# Side-chain substitutions in a minibinder against LptC

The target is the LPS export ABC transporter periplasmic protein LptC from Bacteroidales, possibly a single domain of it: MTTLGLVVLSVAFPSCGEKKVETVKVPADPDSVPTMMSRDVMTLISDSGMTRYRVTSSLWLVYDEAESPYWKFPNGLFLEKFDDRFDVEATVECDSATYFKSLKLWRLDGDVFIRNVKNERILTEQMFWDQSRHEVRSDSFVRIERSDRIIEGYGFRSDERLANYVILKPSGIFPVPARRDSLNAGSNENQN

The starting design is a 64-residue minibinder: MFEEMYRLYKELIRRELKDIRIKRVIRDYLYINGNLYDAFIFHAESEDGKRVLVFAGELVEEEQ

Modelled complex:
Amino acid sequence: MTTLGLVVLSVAFPSCGEKKVETVKVPADPDSVPTMMSRDVMTLISDSGMTRYRVTSSLWLVYDEAESPYWKFPNGLFLEKFDDRFDVEATVECDSATYFKSLKLWRLDGDVFIRNVKNERILTEQMFWDQSRHEVRSDSFVRIERSDRIIEGYGFRSDERLANYVILKPSGIFPVPARRDSLNAGSNENQN
Amino acid sequence: MFEEMYRLYKELIRRELKDIRIKRVIRDYLYINGNLYDAFIFHAESEDGKRVLVFAGELVEEEQ
């Protein structure tokens, strides 16, 4: 029963007045038909009374009358994930994002950069967050860095915490622990 | 498989390491974060004497 993340969703966009906004100031761009446009959006998303996410974006477009309704963030977004003490435990940023409402699916495009709770840096060109399956994935090249190691490759899959992940076809560089001689002077981190 | 693994290995080495020496190359299974990979494993030493493991592989079991 891990549907809690689904409950707090888009309701946190208070400026979204689907019907009223369609009063059609769209004439500024006659080739485009968003039903709503909001600038400088900052939204908190809560689950069971606990704030879980903060999403910031300079431009949010709503296409509720599209055949498959969606949101678009042409200038990207910045997402912060909070732990139970309201400290930031992970961040996500990208150049643009699209939310497919019926699929409950986010697509992040362009310079996707993630810092997870383990302080790893995850870098890719495109990433999907499937809320219905509670998973994050990418078929693009993904690079994951931590202070002493690198893993990269294709076929990234992860849980929504971005901490338990796998790459199907990886390559990487890991430090090798010293044998039994222990090298007292360097006896700590290099031995992971 | 070899061509892909070789390309990934070359790209990684070119970007991240300088003046490394390959001491051994083996093909073996490698555990990383609880996942099993069928990998080519390059035991290497950097110019400053640090030992590193460079690998290129493929997941044996896919995580869902």

The site centers on a target strand running from Tyr165 to Pro175, rich in nonpolar side chains, with the charged Arg143 and Glu152 nearby. The binder's third strand pairs with this stretch through backbone hydrogen bonds, while its first helix lies over Ser171 to Ile173. Below, residues numbered up to 64 are the binder's, and those above 100 are the target's.

All structures are modeled, and every statement about binding is a prediction drawn from those models, not a measurement. Each step alters the reference, the best design so far, and is compared with it.

## Step 1: Lysine for Leu17, tyrosine for Leu59

Lysine in place of Leu17, with tyrosine in place of Leu59, gives a better predicted binder. Loop residue 17 gives up its contact with the target's Ile173. On the third strand, Tyr59 keeps leucine's contacts with Val166 and Leu168, including the backbone bond to Leu168. Its broad ring may cover these aliphatic side chains more fully, but neither substitution is tested alone. Both enter the reference.

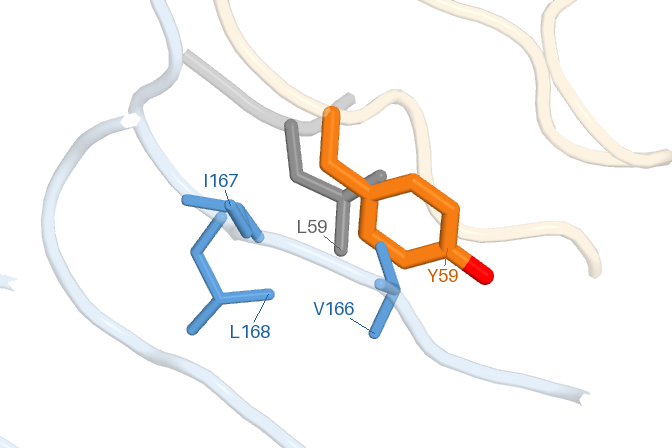
Tyrosine in place of Leu59 beside Val166 and Leu168, with the old side chain gray, the new one orange and target residues blue. Dashes in these pictures mark polar contacts in a single prediction; the text counts only contacts that most of the models share.

## Step 2: Tryptophan for Val52

Tryptophan in place of Val52 is predicted to stabilize the complex greatly. Valine, on the third strand, only grazes the target, whereas the large indole rests against Ile173, Phe174 and Pro175, probably burying nonpolar surface that valine cannot reach. The pose also shifts, and the binder's Arg7 gains a salt bridge to Glu152. Trp52 is carried forward.

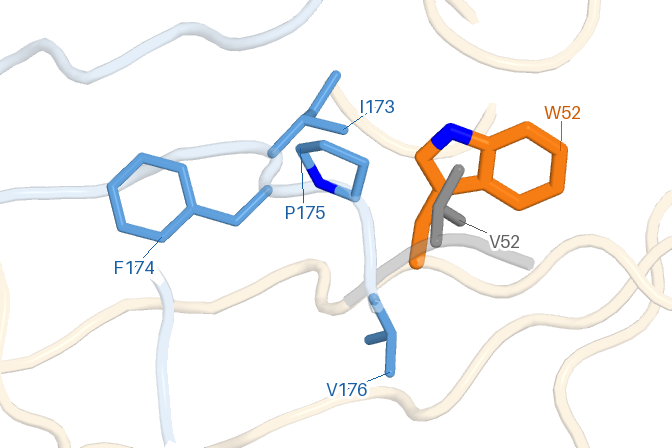
Tryptophan in place of Val52, near the target's Ile173, Phe174 and Pro175.

## Step 3: Tyrosine for Leu30, threonine for Tyr59

With tyrosine in place of Leu30 and threonine in place of Tyr59, the design is a poorer predicted binder. Position 30, on the first strand, has no steady target contact with either residue. Thr59 retains the backbone bond and packing with Leu168 but no longer reaches Val166. The shorter side chain is a plausible cause, though Tyr30 may contribute. The reference stands.

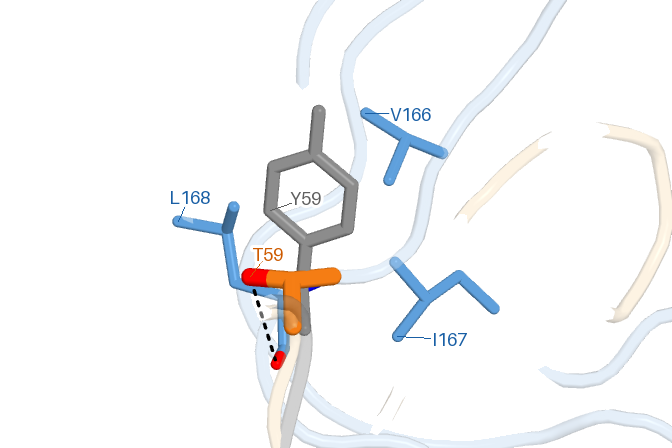
Threonine in place of Tyr59, with the target's Val166 to Leu168.

## Step 4: Isoleucine for Met5, alanine for Ile32

Isoleucine in place of Met5 and alanine in place of Ile32 are together predicted to be helpful. Helix position 5 stays clear of the target. On the first strand, Ala32 loses isoleucine's contact with Ile151 but still meets Phe174, which the binder's Leu30 now touches too. A smaller residue may let this strand settle around the target's ring, although the contacts give no clear explanation. The pair joins the reference.

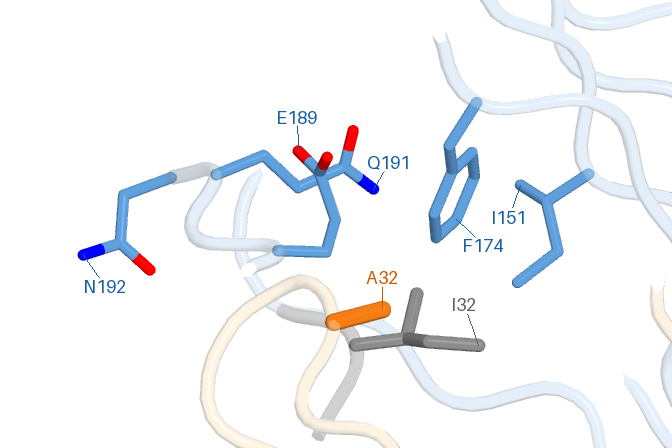
Alanine in place of Ile32, near the target's Ile151 and Phe174.

## Step 5: Proline for Leu53

Proline in place of Leu53 is predicted to destabilize the complex severely, and the binder can no longer be placed reliably. Leu53 lies against the target's Val176 and pairs its backbone with Phe174. Proline has no amide hydrogen to donate and fits poorly within a sheet, so it probably breaks this pairing. Leucine stays.

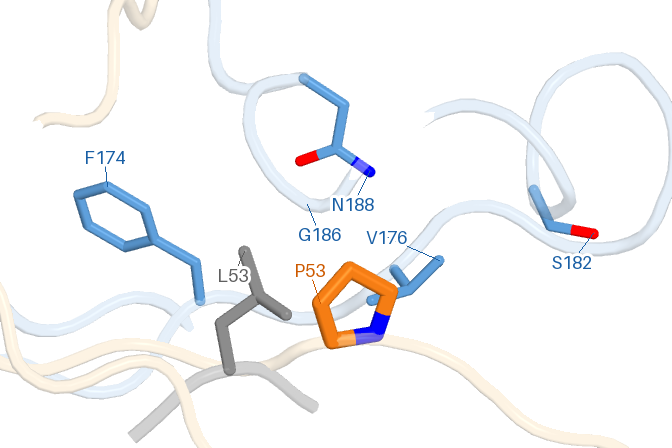
Proline in place of Leu53, laid onto the reference pose near Phe174 and Val176.

## Step 6: Glutamine for Arg51

Glutamine in place of Arg51 is predicted to be harmless, with essentially no change. Both residues, on the third strand, touch the target's Val176 and hydrogen-bond to it backbone to backbone. Neither interaction needs a positive charge, which may explain the tolerance. With nothing gained, the reference keeps arginine.

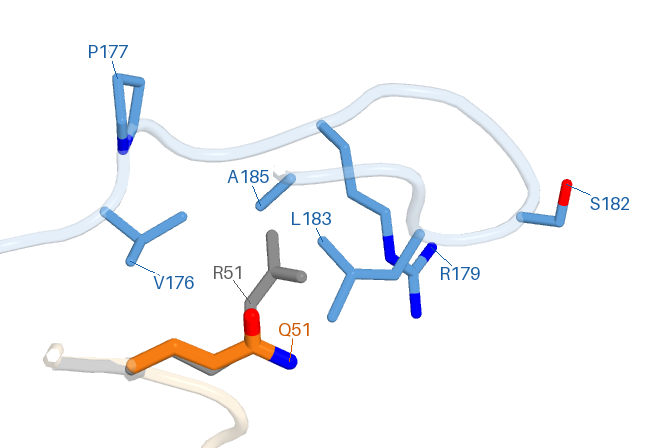
Glutamine in place of Arg51, near the target's Val176, Pro177 and Arg179.

## Step 7: Serine for Gly34, valine for Trp52

Serine in place of Gly34, combined with valine in place of Trp52, makes a far poorer predicted binder, with no trustworthy pose. Valine removes the indole from Ile173, Phe174 and Pro175, undoing the favorable substitution of step 2. Gly34 has no steady target contact, but serine could add to the damage by restricting its loop. Neither is kept.

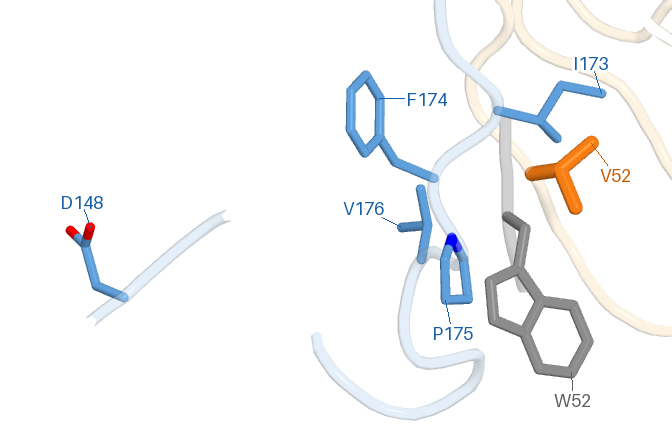
Valine in place of Trp52, with the target's Ile173 to Val176.

## Step 8: Aspartate for Asn33, proline for Val54

Aspartate in place of Asn33 and proline in place of Val54 are jointly predicted to be very harmful, leaving the binding mode uncertain. Loop residue Asn33 hydrogen-bonds to the target's Lys118 and to the backbone of Ala163 and Tyr165; aspartate lacks its side-chain donor. Val54 only brushes Gly172 and Ile173, but proline could distort the pairing strand. Either might be responsible, and both are dropped.

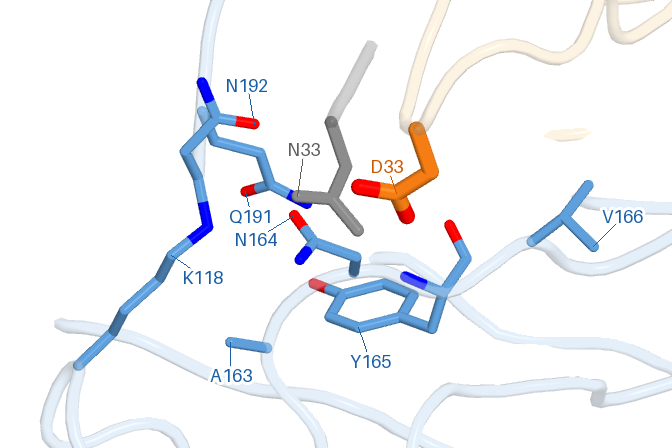
Aspartate in place of Asn33, laid onto the reference pose near Lys118, Ala163 and Tyr165.

## Step 9: Valine for Leu30

Valine in place of Leu30 leaves predicted binding about the same. The shorter side chain still touches the target's Phe174, suggesting that either aliphatic residue serves here. The binder's Phe55 loses contact with Pro170 at no evident cost. Leu30 remains.

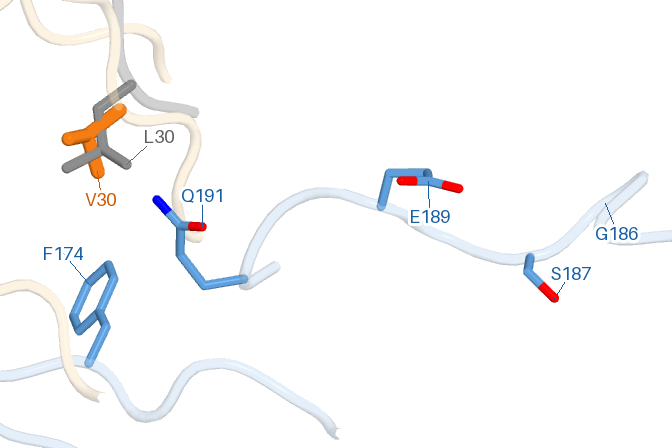
Valine in place of Leu30, beside the target's Phe174.

## Step 10: Phenylalanine for Tyr37, tyrosine for Trp52

Phenylalanine in place of Tyr37, with tyrosine in place of Trp52, is predicted to destabilize the complex. On the second strand, Phe37 still lies against Val166 and Pro170, but without a hydroxyl it loses the hydrogen bond to the backbone of Ile167. Tyr52 reaches Ile173 and Pro175 yet misses Phe174. Each keeps an aromatic ring while giving up a contact, so the cost may be shared. The reference is unchanged.

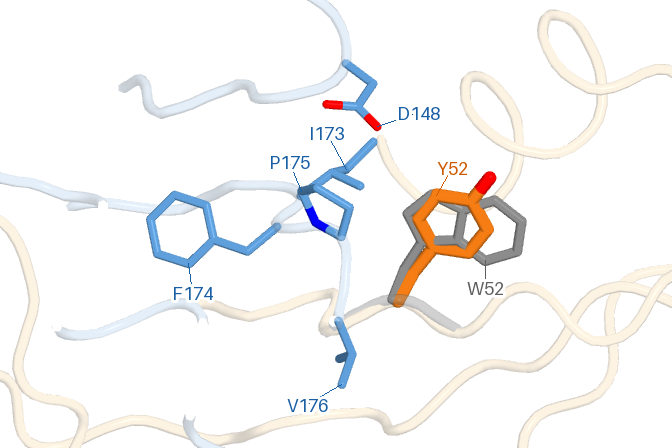
Tyrosine in place of Trp52, near the target's Ile173, Phe174 and Pro175.

## Step 11: Asparagine for Asp28, glycine for Phe55

Asparagine in place of Asp28 and glycine in place of Phe55 yield a poorer predicted binder. First-strand position 28 makes no lasting target contact in either form. Phe55, on the third strand, spans Ile151, Pro170, Ser171, Gly172 and Phe174, while glycine preserves only the backbone bond to Gly172. Losing the ring is the likelier cause, since it would leave this surface uncovered. The pair is set aside.

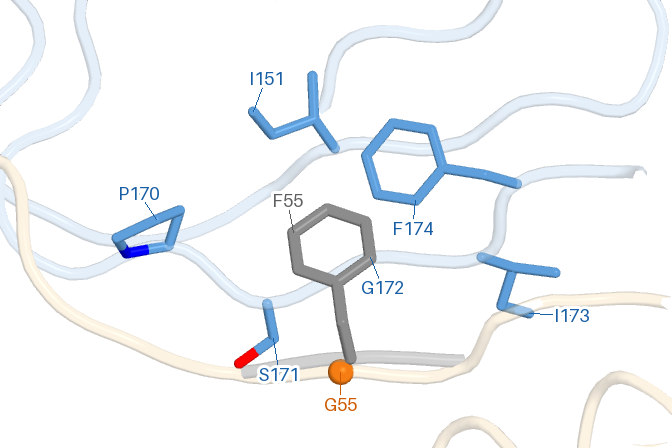
Glycine in place of Phe55, with the target's Ile151 and Pro170 to Phe174.

## Step 12: Glutamine for Leu12, phenylalanine for Trp52

When glutamine stands in place of Leu12 and phenylalanine in place of Trp52, the complex is predicted to be greatly destabilized, and no dependable pose emerges. In the reference, helix residue Leu12 and Trp52 both touch the target's Ile173. A polar amide and a smaller ring may together leave it poorly buried, though their effects cannot be separated. Neither is adopted.

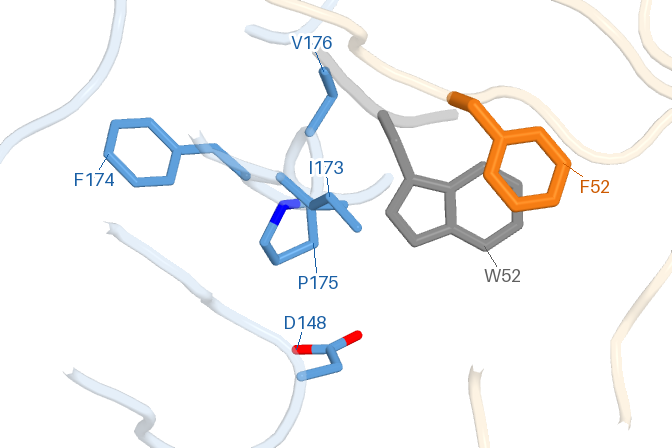
Phenylalanine in place of Trp52, laid onto the reference pose near Ile173 to Pro175.

## Step 13: Glutamine for Asn33, aspartate for Trp52

Glutamine in place of Asn33, alongside aspartate in place of Trp52, is predicted to be very harmful; the model cannot position the binder with confidence. Glutamine keeps the amide, but its extra length may misalign the bonds to Lys118, Ala163 and Tyr165. Aspartate brings a charge to the nonpolar patch that tryptophan covers. Both are plausible liabilities, and the reference holds.

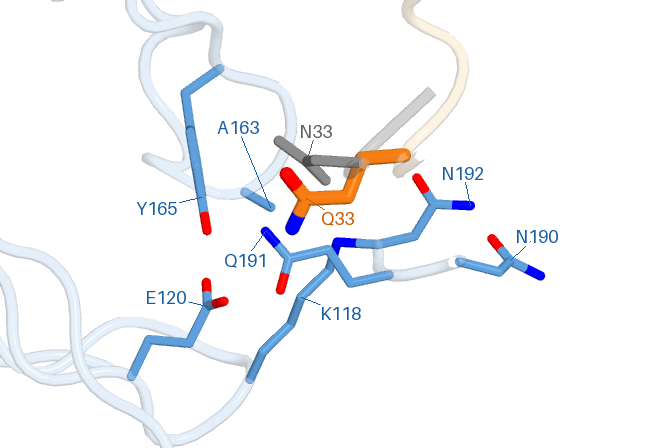
Glutamine in place of Asn33, laid onto the reference pose near Lys118, Ala163 and Tyr165.

## Step 14: Arginine for Glu11 and Glu58

Arginine in place of both Glu11 and Glu58 produces a far poorer predicted binder. Helix residue Glu11 forms a salt bridge with the target's Arg143, while Arg11 finds no steady partner. The bridge from the binder's Arg7 to Glu152 also disappears. Position 58, on the third strand, only skims the target before and after, so the charge reversal on the helix seems the likelier cause. Both glutamates stay.

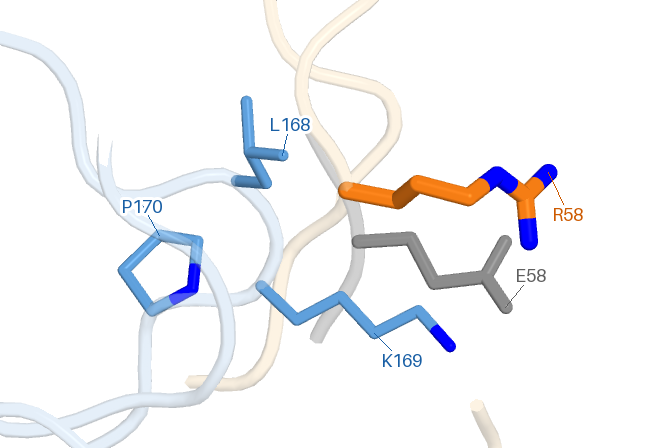
Arginine in place of Glu58, near the target's Leu168, Lys169 and Pro170.

## Step 15: Lysine for Glu11

Lysine in place of Glu11 is predicted to destabilize the complex greatly. The salt bridge to Arg143 is lost, the pose shifts, and the binder's Arg7 and Arg15 release Glu152 and Asp148. A new bridge from Glu61 to the target's Arg157 does not compensate. Charge reversal here is thus sufficient for a large predicted loss, probably because Arg143 repels a positive neighbor. Glu11 is retained.

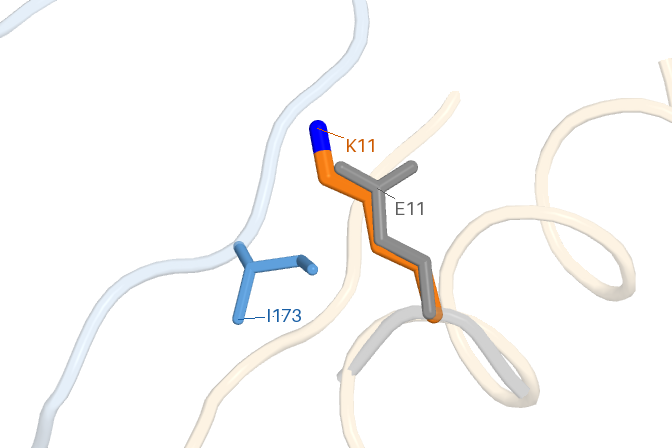
Lysine in place of Glu11, with the old binder laid onto the new pose and the target's Ile173 drawn.

## The resulting design

The best design is the reference from step 4, carrying Ile5, Lys17, Ala32, Trp52 and Tyr59. It is a far better predicted binder than the start, and its interface is modeled with confidence.

Its sequence is: MFEEIYRLYKELIRREKKDIRIKRVIRDYLYANGNLYDAFIFHAESEDGKRWLVFAGEYVEEEQ

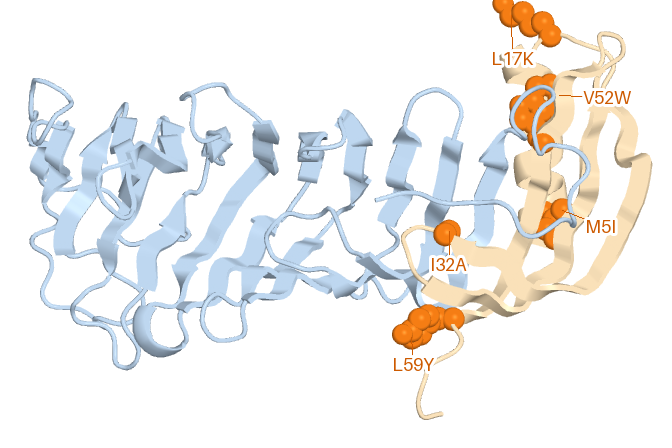
The whole final complex, with the target pale blue, the binder pale orange and side chains that differ from the start as orange spheres.

## What this target wants from a binder

The predictions favor an unbroken strand, with binder positions 51, 53, 55, 57 and 59 pairing along the target backbone from Val176 to Leu168. The clearest side-chain preferences, each supported by a single substitution, are tryptophan at 52, over Ile173 to Pro175, and glutamate at 11, opposite Arg143.

Evidence from paired substitutions is less certain. It favors large nonpolar surfaces at Phe55 and Tyr59, leucine at 12 against Ile173, a small residue at 32, and hydrogen bonds from Asn33 and Tyr37 to the target backbone. Position 30 accepts leucine or valine, and position 51 arginine or glutamine.

The models argue against proline in the pairing strand, a positive charge at 11, and smaller or charged side chains in place of Trp52.